# Tuning a minibinder against phosphoglycerate mutase

The target is phosphoglycerate mutase from the Terrabacteria group.

Target sequence: MQAIVLIRHAAAEHHINGLTGGWTDSALTEQGCRQAALLAERLHQELNLRPISLYTSDLRRARETAAILGSVCGIEPLATPDLRELNNGLAAGKTEAQAQKLALARTKSFLDWQHYPGAETWRQLYIRSSRFMRELAAQADRGDTLPVLVAHSGSIKTIVAWWIDVDIASLEKLHVSFDISPASITVLRRNKWQESTIERLNDTAHLYAAGMAAPFKI

Starting binder: SDEKLVKEILEQMYKFLYAKDKKEAEKIYKKAKKEIKKIPNPKLRKVLMVNFRAAFRLRDSSKKKIEILPDFFEKQLKRRLKEVLKEEKK

Every structure and binding effect here comes from computation, not measurement.

## Step 1: What do R57K, L58R, K65P and F72Y do?

Binder Arg57 and Lys65 form salt bridges with target Glu76 and Glu64, respectively. Binder Leu58 and Phe72 both rest against target Ile68.

Prediction: The variant binds much more weakly, with no reliable pose. Proline may disrupt the binder's fourth helix, though no mutation is tested alone. The starting design remains the parent.

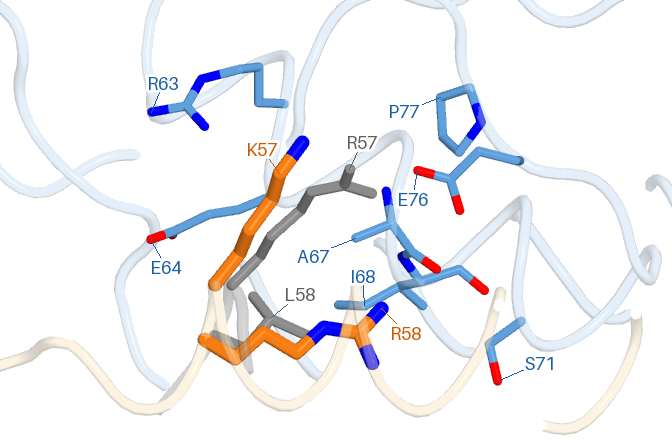
L58R and R57K overlaid on the parent's pose near target Glu64 and Glu76, with old side chains gray, new ones orange and target residues blue. Here and below, any dashes link polar atoms that lie close in one sampled model; the discussion ignores those that don't recur across predictions.

## Step 2: How do A54N and I68V fare?

Binder Ala54 touches target Ala67, while binder Ile68 leans on target Glu30.

Prediction: This pair binds more tightly and is carried forward. Binder Asn54 hydrogen bonds to the backbone of target Gly70 and Ile75, whereas binder Val68 only grazes the target. Asparagine's amide suits exposed backbone, making it the likelier contributor.

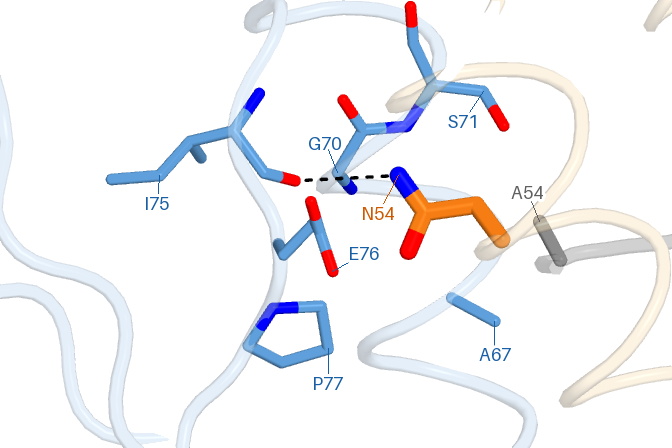
A54N beside target Ala67, Gly70 and Ile75.

## Step 3: What about S62T, I66V, R79I and E83Y?

Binder Arg79 pairs with target Glu41, and binder Glu83 brushes target His44 and Leu49. The other two positions make no stable contact.

Prediction: Binding is much weaker, and the parent stays. No dependable pose emerges, perhaps partly because isoleucine cannot replace the salt bridge.

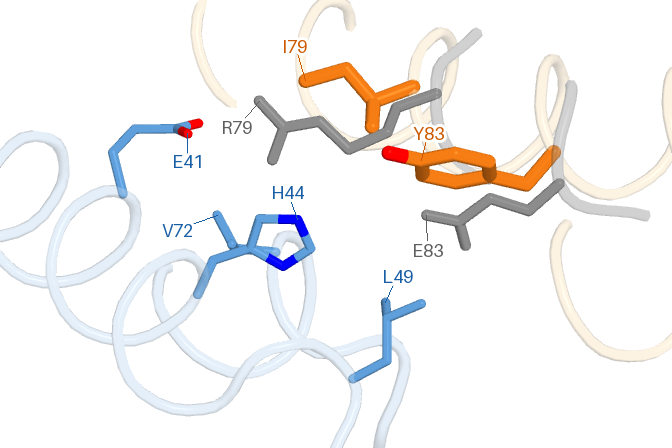
E83Y and R79I overlaid on the parent's pose near target Glu41 and His44.

## Step 4: What does K65N change?

In the current parent, binder Lys65, early in helix 4, has no lasting target contact.

Prediction: The mutant binds more tightly and becomes the parent. Its asparagine hydrogen bonds to the target's Leu28 backbone and Glu64, and touches target Cys33. A compact, neutral side chain seems to fit here better than long, flexible lysine.

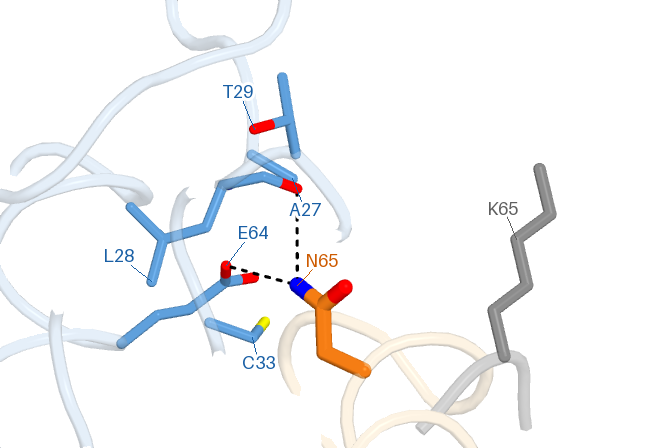
K65N near target Leu28, Cys33 and Glu64, with the old binder overlaid on the new pose.

## Step 5: What follows from N51D, K64L, F72W and E83D?

Binder Asn51 hydrogen bonds to target Ser71, and binder Phe72 covers target Ala37, Ile68 and Val72. Binder Lys64 and Glu83 make little contact.

Prediction: The set binds far more weakly, lacks a clear pose and is dropped. Tryptophan may be too bulky for this hydrophobic patch.

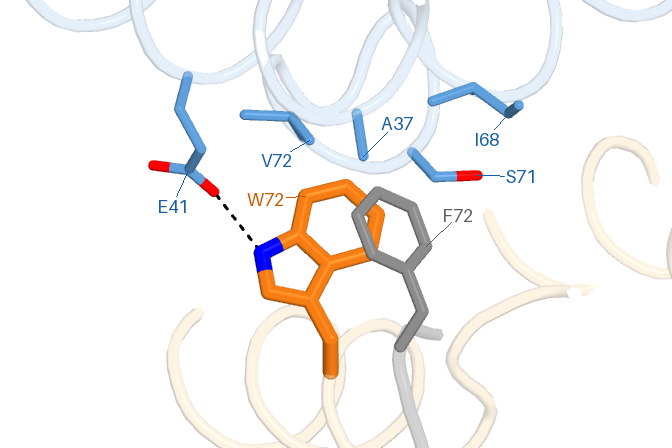
F72W against target Ala37, Ile68 and Val72.

## Step 6: Where do R53G, V68F, F72G and R80K lead?

Binder Arg53 forms a salt bridge with target Glu76. Binder Val68, Phe72 and Arg80 touch target Cys33, Val72 and Gly74, respectively.

Prediction: Much weaker binding leaves the parent in place. There is no trustworthy pose, but the glycines remove contacting side chains and could loosen both interface helices.

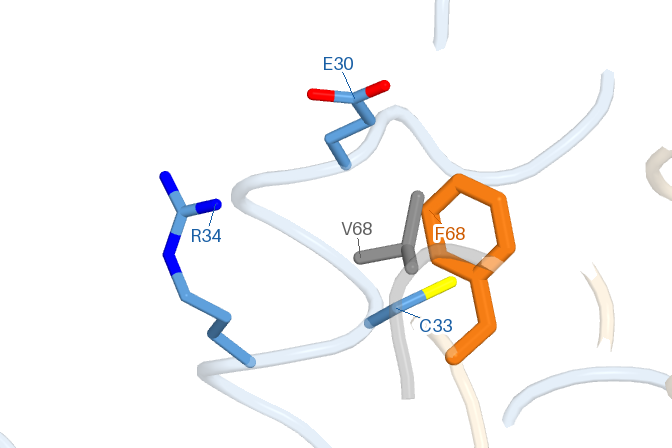
V68F beside target Glu30, Cys33 and Arg34.

## Step 7: Do R53K, N54T, R57H and R80K matter?

Binder Arg53 and Arg57 both pair with target Glu76. Binder Asn54 bonds to the target backbone, and binder Arg80 touches target Gly74.

Prediction: The variant binds much more weakly, finds no settled position and is discarded. Threonine may fall short of the backbone that asparagine reaches, and mostly neutral histidine would replace arginine's charge poorly.

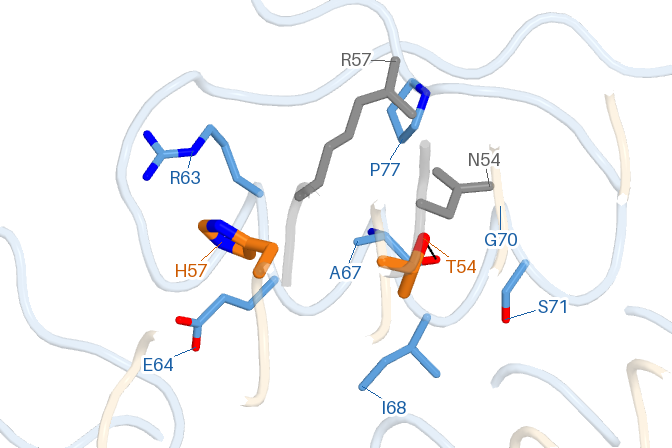
N54T and R57H near target Ala67, Gly70 and Pro77.

## Step 8: What happens with V68I and L69R?

Binder Val68 contacts target Glu30 and Cys33, while binder Leu69 lies against target Cys33 and Ile68.

Prediction: Binding weakens sharply, with no convincing pose, so neither is kept. The starting design accommodates isoleucine at binder position 68, so suspicion falls on arginine bringing charge into a nonpolar contact.

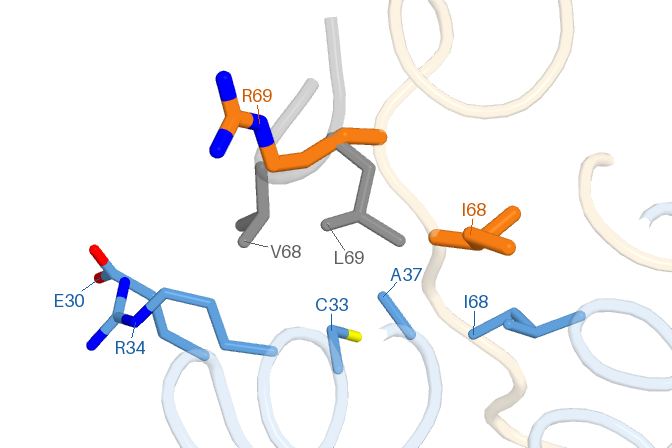
L69R and V68I overlaid on the parent's pose near target Cys33 and Ile68.

## Step 9: How do R53Q and F72V play out?

Binder Arg53 pairs with target Glu76, and binder Phe72 spans target Ala37, Ile68 and Val72.

Prediction: This pair binds far more weakly and is set aside. Glutamine only skims target Glu76, while valine touches target Cys33 and Ile68 but misses Ala37 and Val72. A new salt bridge from binder Asp71 to target Arg34 apparently cannot offset these losses.

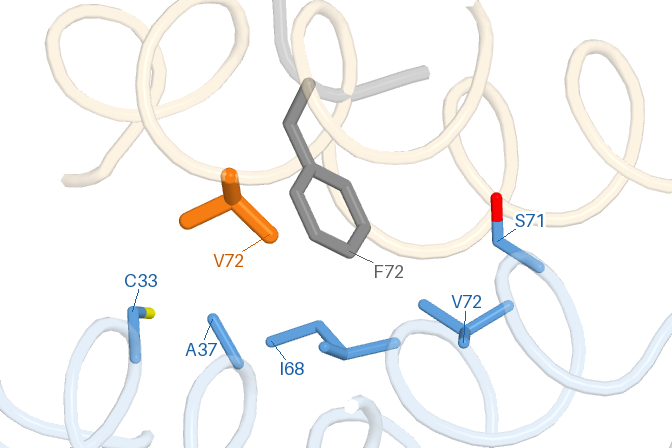
F72V among target Cys33, Ala37, Ile68 and Val72.

## Step 10: What does S62N do?

Ser62, in the binder loop between helices 3 and 4, lightly touches target Ala27, Arg60 and Glu64.

Prediction: Binding is essentially unchanged, and the parent stays. The asparagine hydrogen bonds to the target's Leu28 backbone and Glu64, but packing lost elsewhere may cancel the benefit.

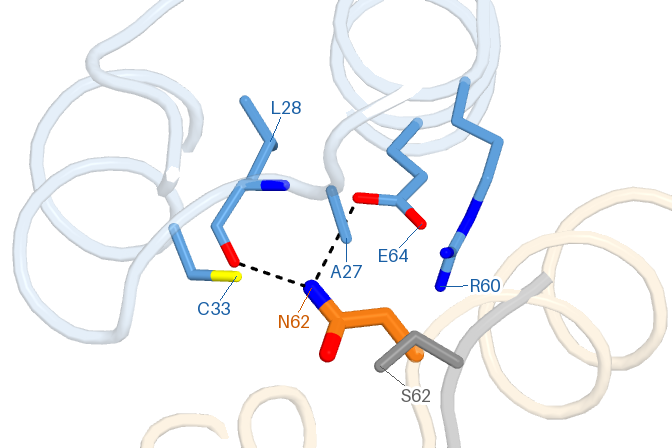
S62N beside target Leu28 and Glu64.

## Step 11: How does Q76R fare?

Binder Gln76 hydrogen bonds to target Glu41 and rests on target Val72.

Prediction: The mutant binds much more weakly and is not retained. Arginine looks like a natural partner for glutamate, yet no reliable pose emerges, and the contacts do not explain why.

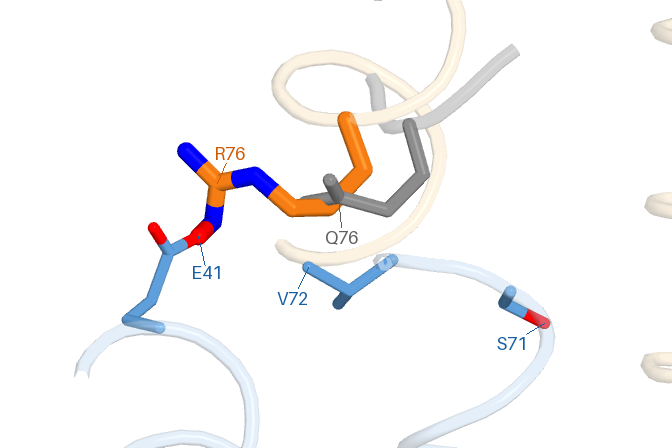
Q76R near target Glu41 and Val72.

## Step 12: What comes of V50L, R53H, S61R and N65H?

Binder Val50 and Arg53 meet the target loop around Glu76. Binder Ser61 and Asn65 both hydrogen bond to target Glu64.

Prediction: The parent stands, as this variant binds far more weakly and has no clear pose. Larger side chains may crowd the hydrogen bonds around target Glu64.

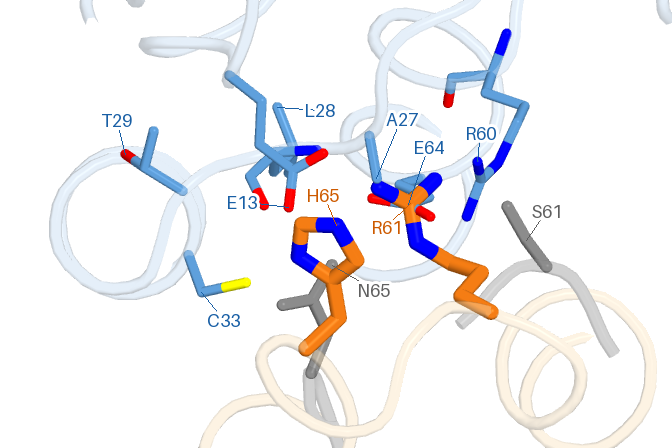
S61R and N65H overlaid on the parent's pose near target Leu28, Arg60 and Glu64.

## Step 13: What about R57V, L58K, L69S and F72L?

Binder Arg57 pairs with target Glu76, while binder Leu58, Leu69 and Phe72 gather around target Ile68.

Prediction: Binding is much weaker, with no dependable pose, and the set is dropped. Replacing leucines with charged or polar residues probably breaks up the hydrophobic cluster.

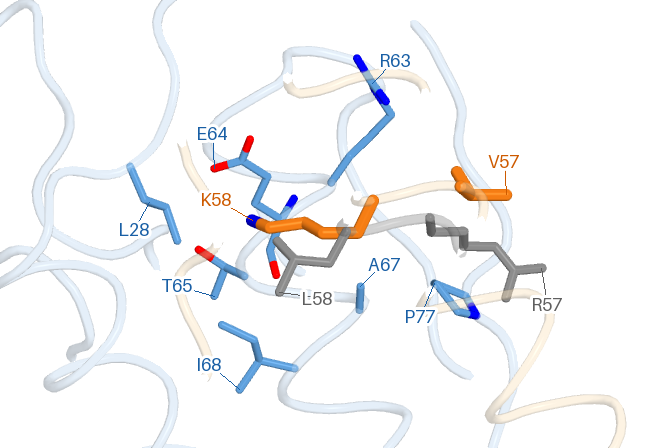
L58K and R57V overlaid on the parent's pose near target Glu64, Ile68 and Pro77.

## Step 14: Where do S62N, N65V, R80L and E87D lead?

Binder Ser62 grazes the target, and binder Asn65 hydrogen bonds to target Leu28 and Glu64. Binder Arg80 touches target Gly74, while binder Glu87 has no stable contact.

Prediction: The variant binds much more tightly and becomes the parent. Binder Asn62 takes over the bonds to the target's Leu28 backbone and Glu64, while binder Val65 and Leu80 rest on target Cys33 and Gly74, respectively.

S62N alone changes little in step 10. Here it may free binder position 65 for a nonpolar role, though the other mutations could also contribute.

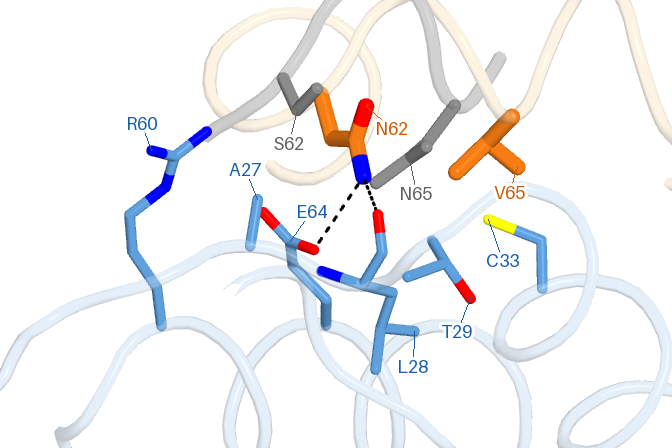
S62N and N65V beside target Leu28, Cys33 and Glu64.

## Step 15: What happens with R57Y and Q76R?

Binder Arg57 forms a salt bridge with target Glu76, and binder Gln76 hydrogen bonds to target Glu41.

Prediction: Binding tightens, and both carry forward. The tyrosine lies along target Arg63, Glu64 and Ala67, while binder Arg76 and Arg79 form salt bridges with target Glu41. Q76R alone has the opposite predicted effect in step 11, so its value seems to depend on the tyrosine or the updated parent.

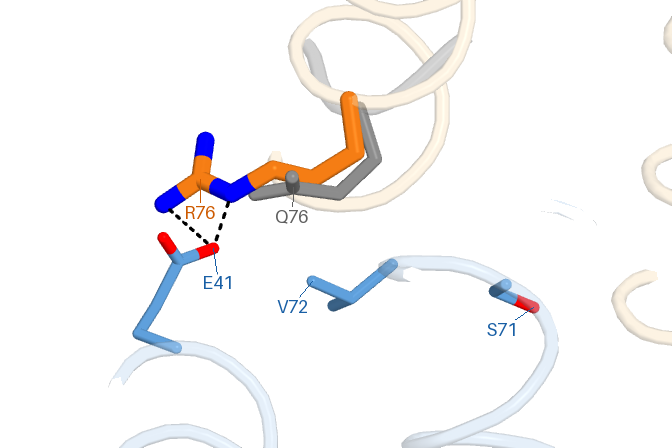
Q76R beside target Glu41, Ser71 and Val72.

## Step 16: What do N54K, K64M, F72R and R76K change?

Binder Asn54 bonds to the backbone of target Ile75, and binder Phe72 covers target Ala37 and Val72. Binder Lys64 and Arg76 pair with target Glu13 and Glu41, respectively.

Prediction: The set binds far more weakly, lacks a settled pose and is discarded. Long, charged side chains probably suit neither the snug backbone site nor the hydrophobic patch.

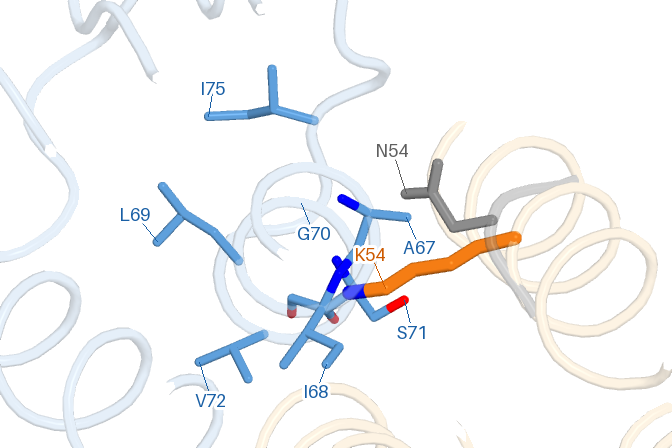
N54K overlaid on the parent's pose near target Ala67 and Ile75.

## Step 17: How do E3D, P40E, V50N and F73L play out?

Binder Val50 touches target Ile75 and Glu76, and binder Phe73 meets target Ile68 and Ser71. Binder Glu3 and Pro40 make no lasting contact.

Prediction: This variant binds more tightly and replaces the parent. Binder Asn50 adds a hydrogen bond to the backbone of target Gly74, which may outweigh binder Leu73 only brushing the target. No mutation is isolated, so the credit is uncertain.

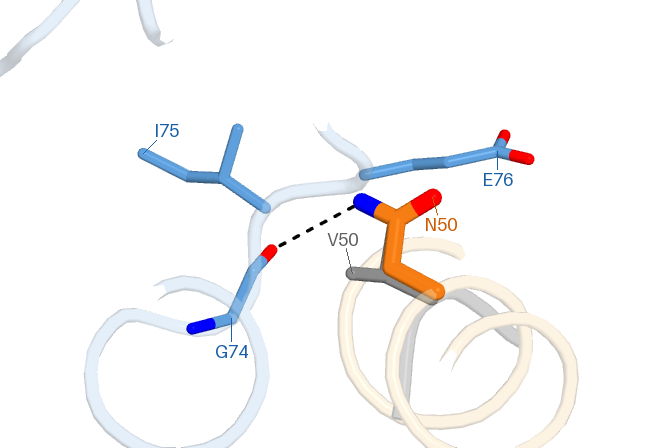
V50N against target Gly74, Ile75 and Glu76.

## Step 18: What follows from N51R, V65E, F72H and R79I?

Binder Asn51 bonds to target Ser71, and binder Arg79 to target Glu41 and His44. Binder Val65 and Phe72 together cover target Cys33, Ile68, Ala37 and Val72.

Prediction: Much weaker binding, without a reliable pose, leaves the parent unchanged. The likely problem is polar groups placed on nonpolar surface, together with a lost salt bridge.

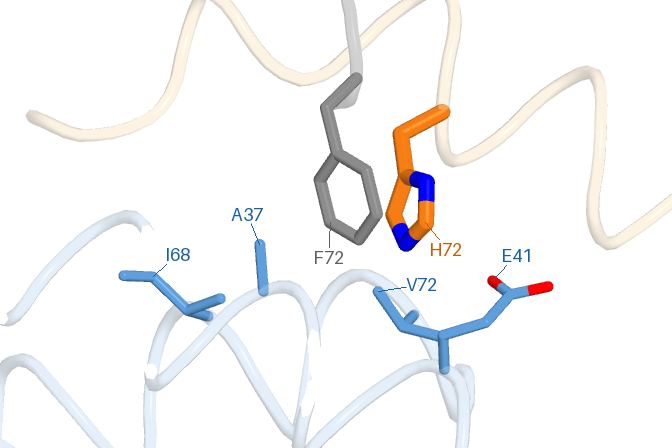
F72H near target Ala37 and Val72.

## What this target wants from a binder

The best design comes from step 17 and is predicted to bind much more tightly than the start. It carries E3D, P40E, V50N, A54N, R57Y, S62N, K65V, I68V, F73L, Q76R, R80L and E87D.

Final sequence: SDDKLVKEILEQMYKFLYAKDKKEAEKIYKKAKKEIKKIENPKLRKVLMNNFRNAFYLRDSNKKVIEVLPDFLEKRLKRLLKEVLKDEKK

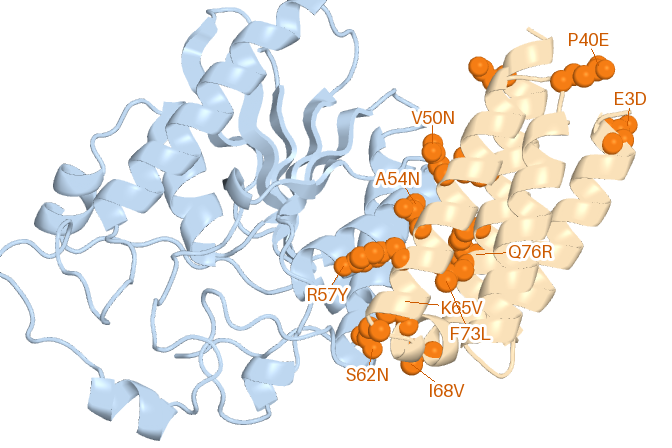
The final complex, with the target pale blue, the binder pale orange and side chains that differ from the start as orange spheres.

The predictions favor a hydrophobic center, with binder Leu58, Val65, Val68, Leu69 and Phe72 covering target Cys33, Ala37, Ile68 and Val72. Every variant replacing binder Phe72 is predicted to bind much more weakly, although each also carries other mutations.

Around that center, they favor short polar side chains that reach the target's backbone: binder Asn50, Asn51, Asn54 and Asn62 bond to target Gly74, Ser71, Ile75 and Leu28, respectively. Binder Tyr57 and Ser61 engage target Glu64. Positive charges complete the interface, with binder Arg53 facing target Glu76, binder Lys64 facing target Glu13, and binder Arg76 and Arg79 facing target Glu41.

The predictions argue against charge in the hydrophobic center, proline or glycine in the interface helices, and bulky replacements at binder positions 61 and 65. They also favor judging mutations in context, since S62N and Q76R appear in improved designs only alongside other changes.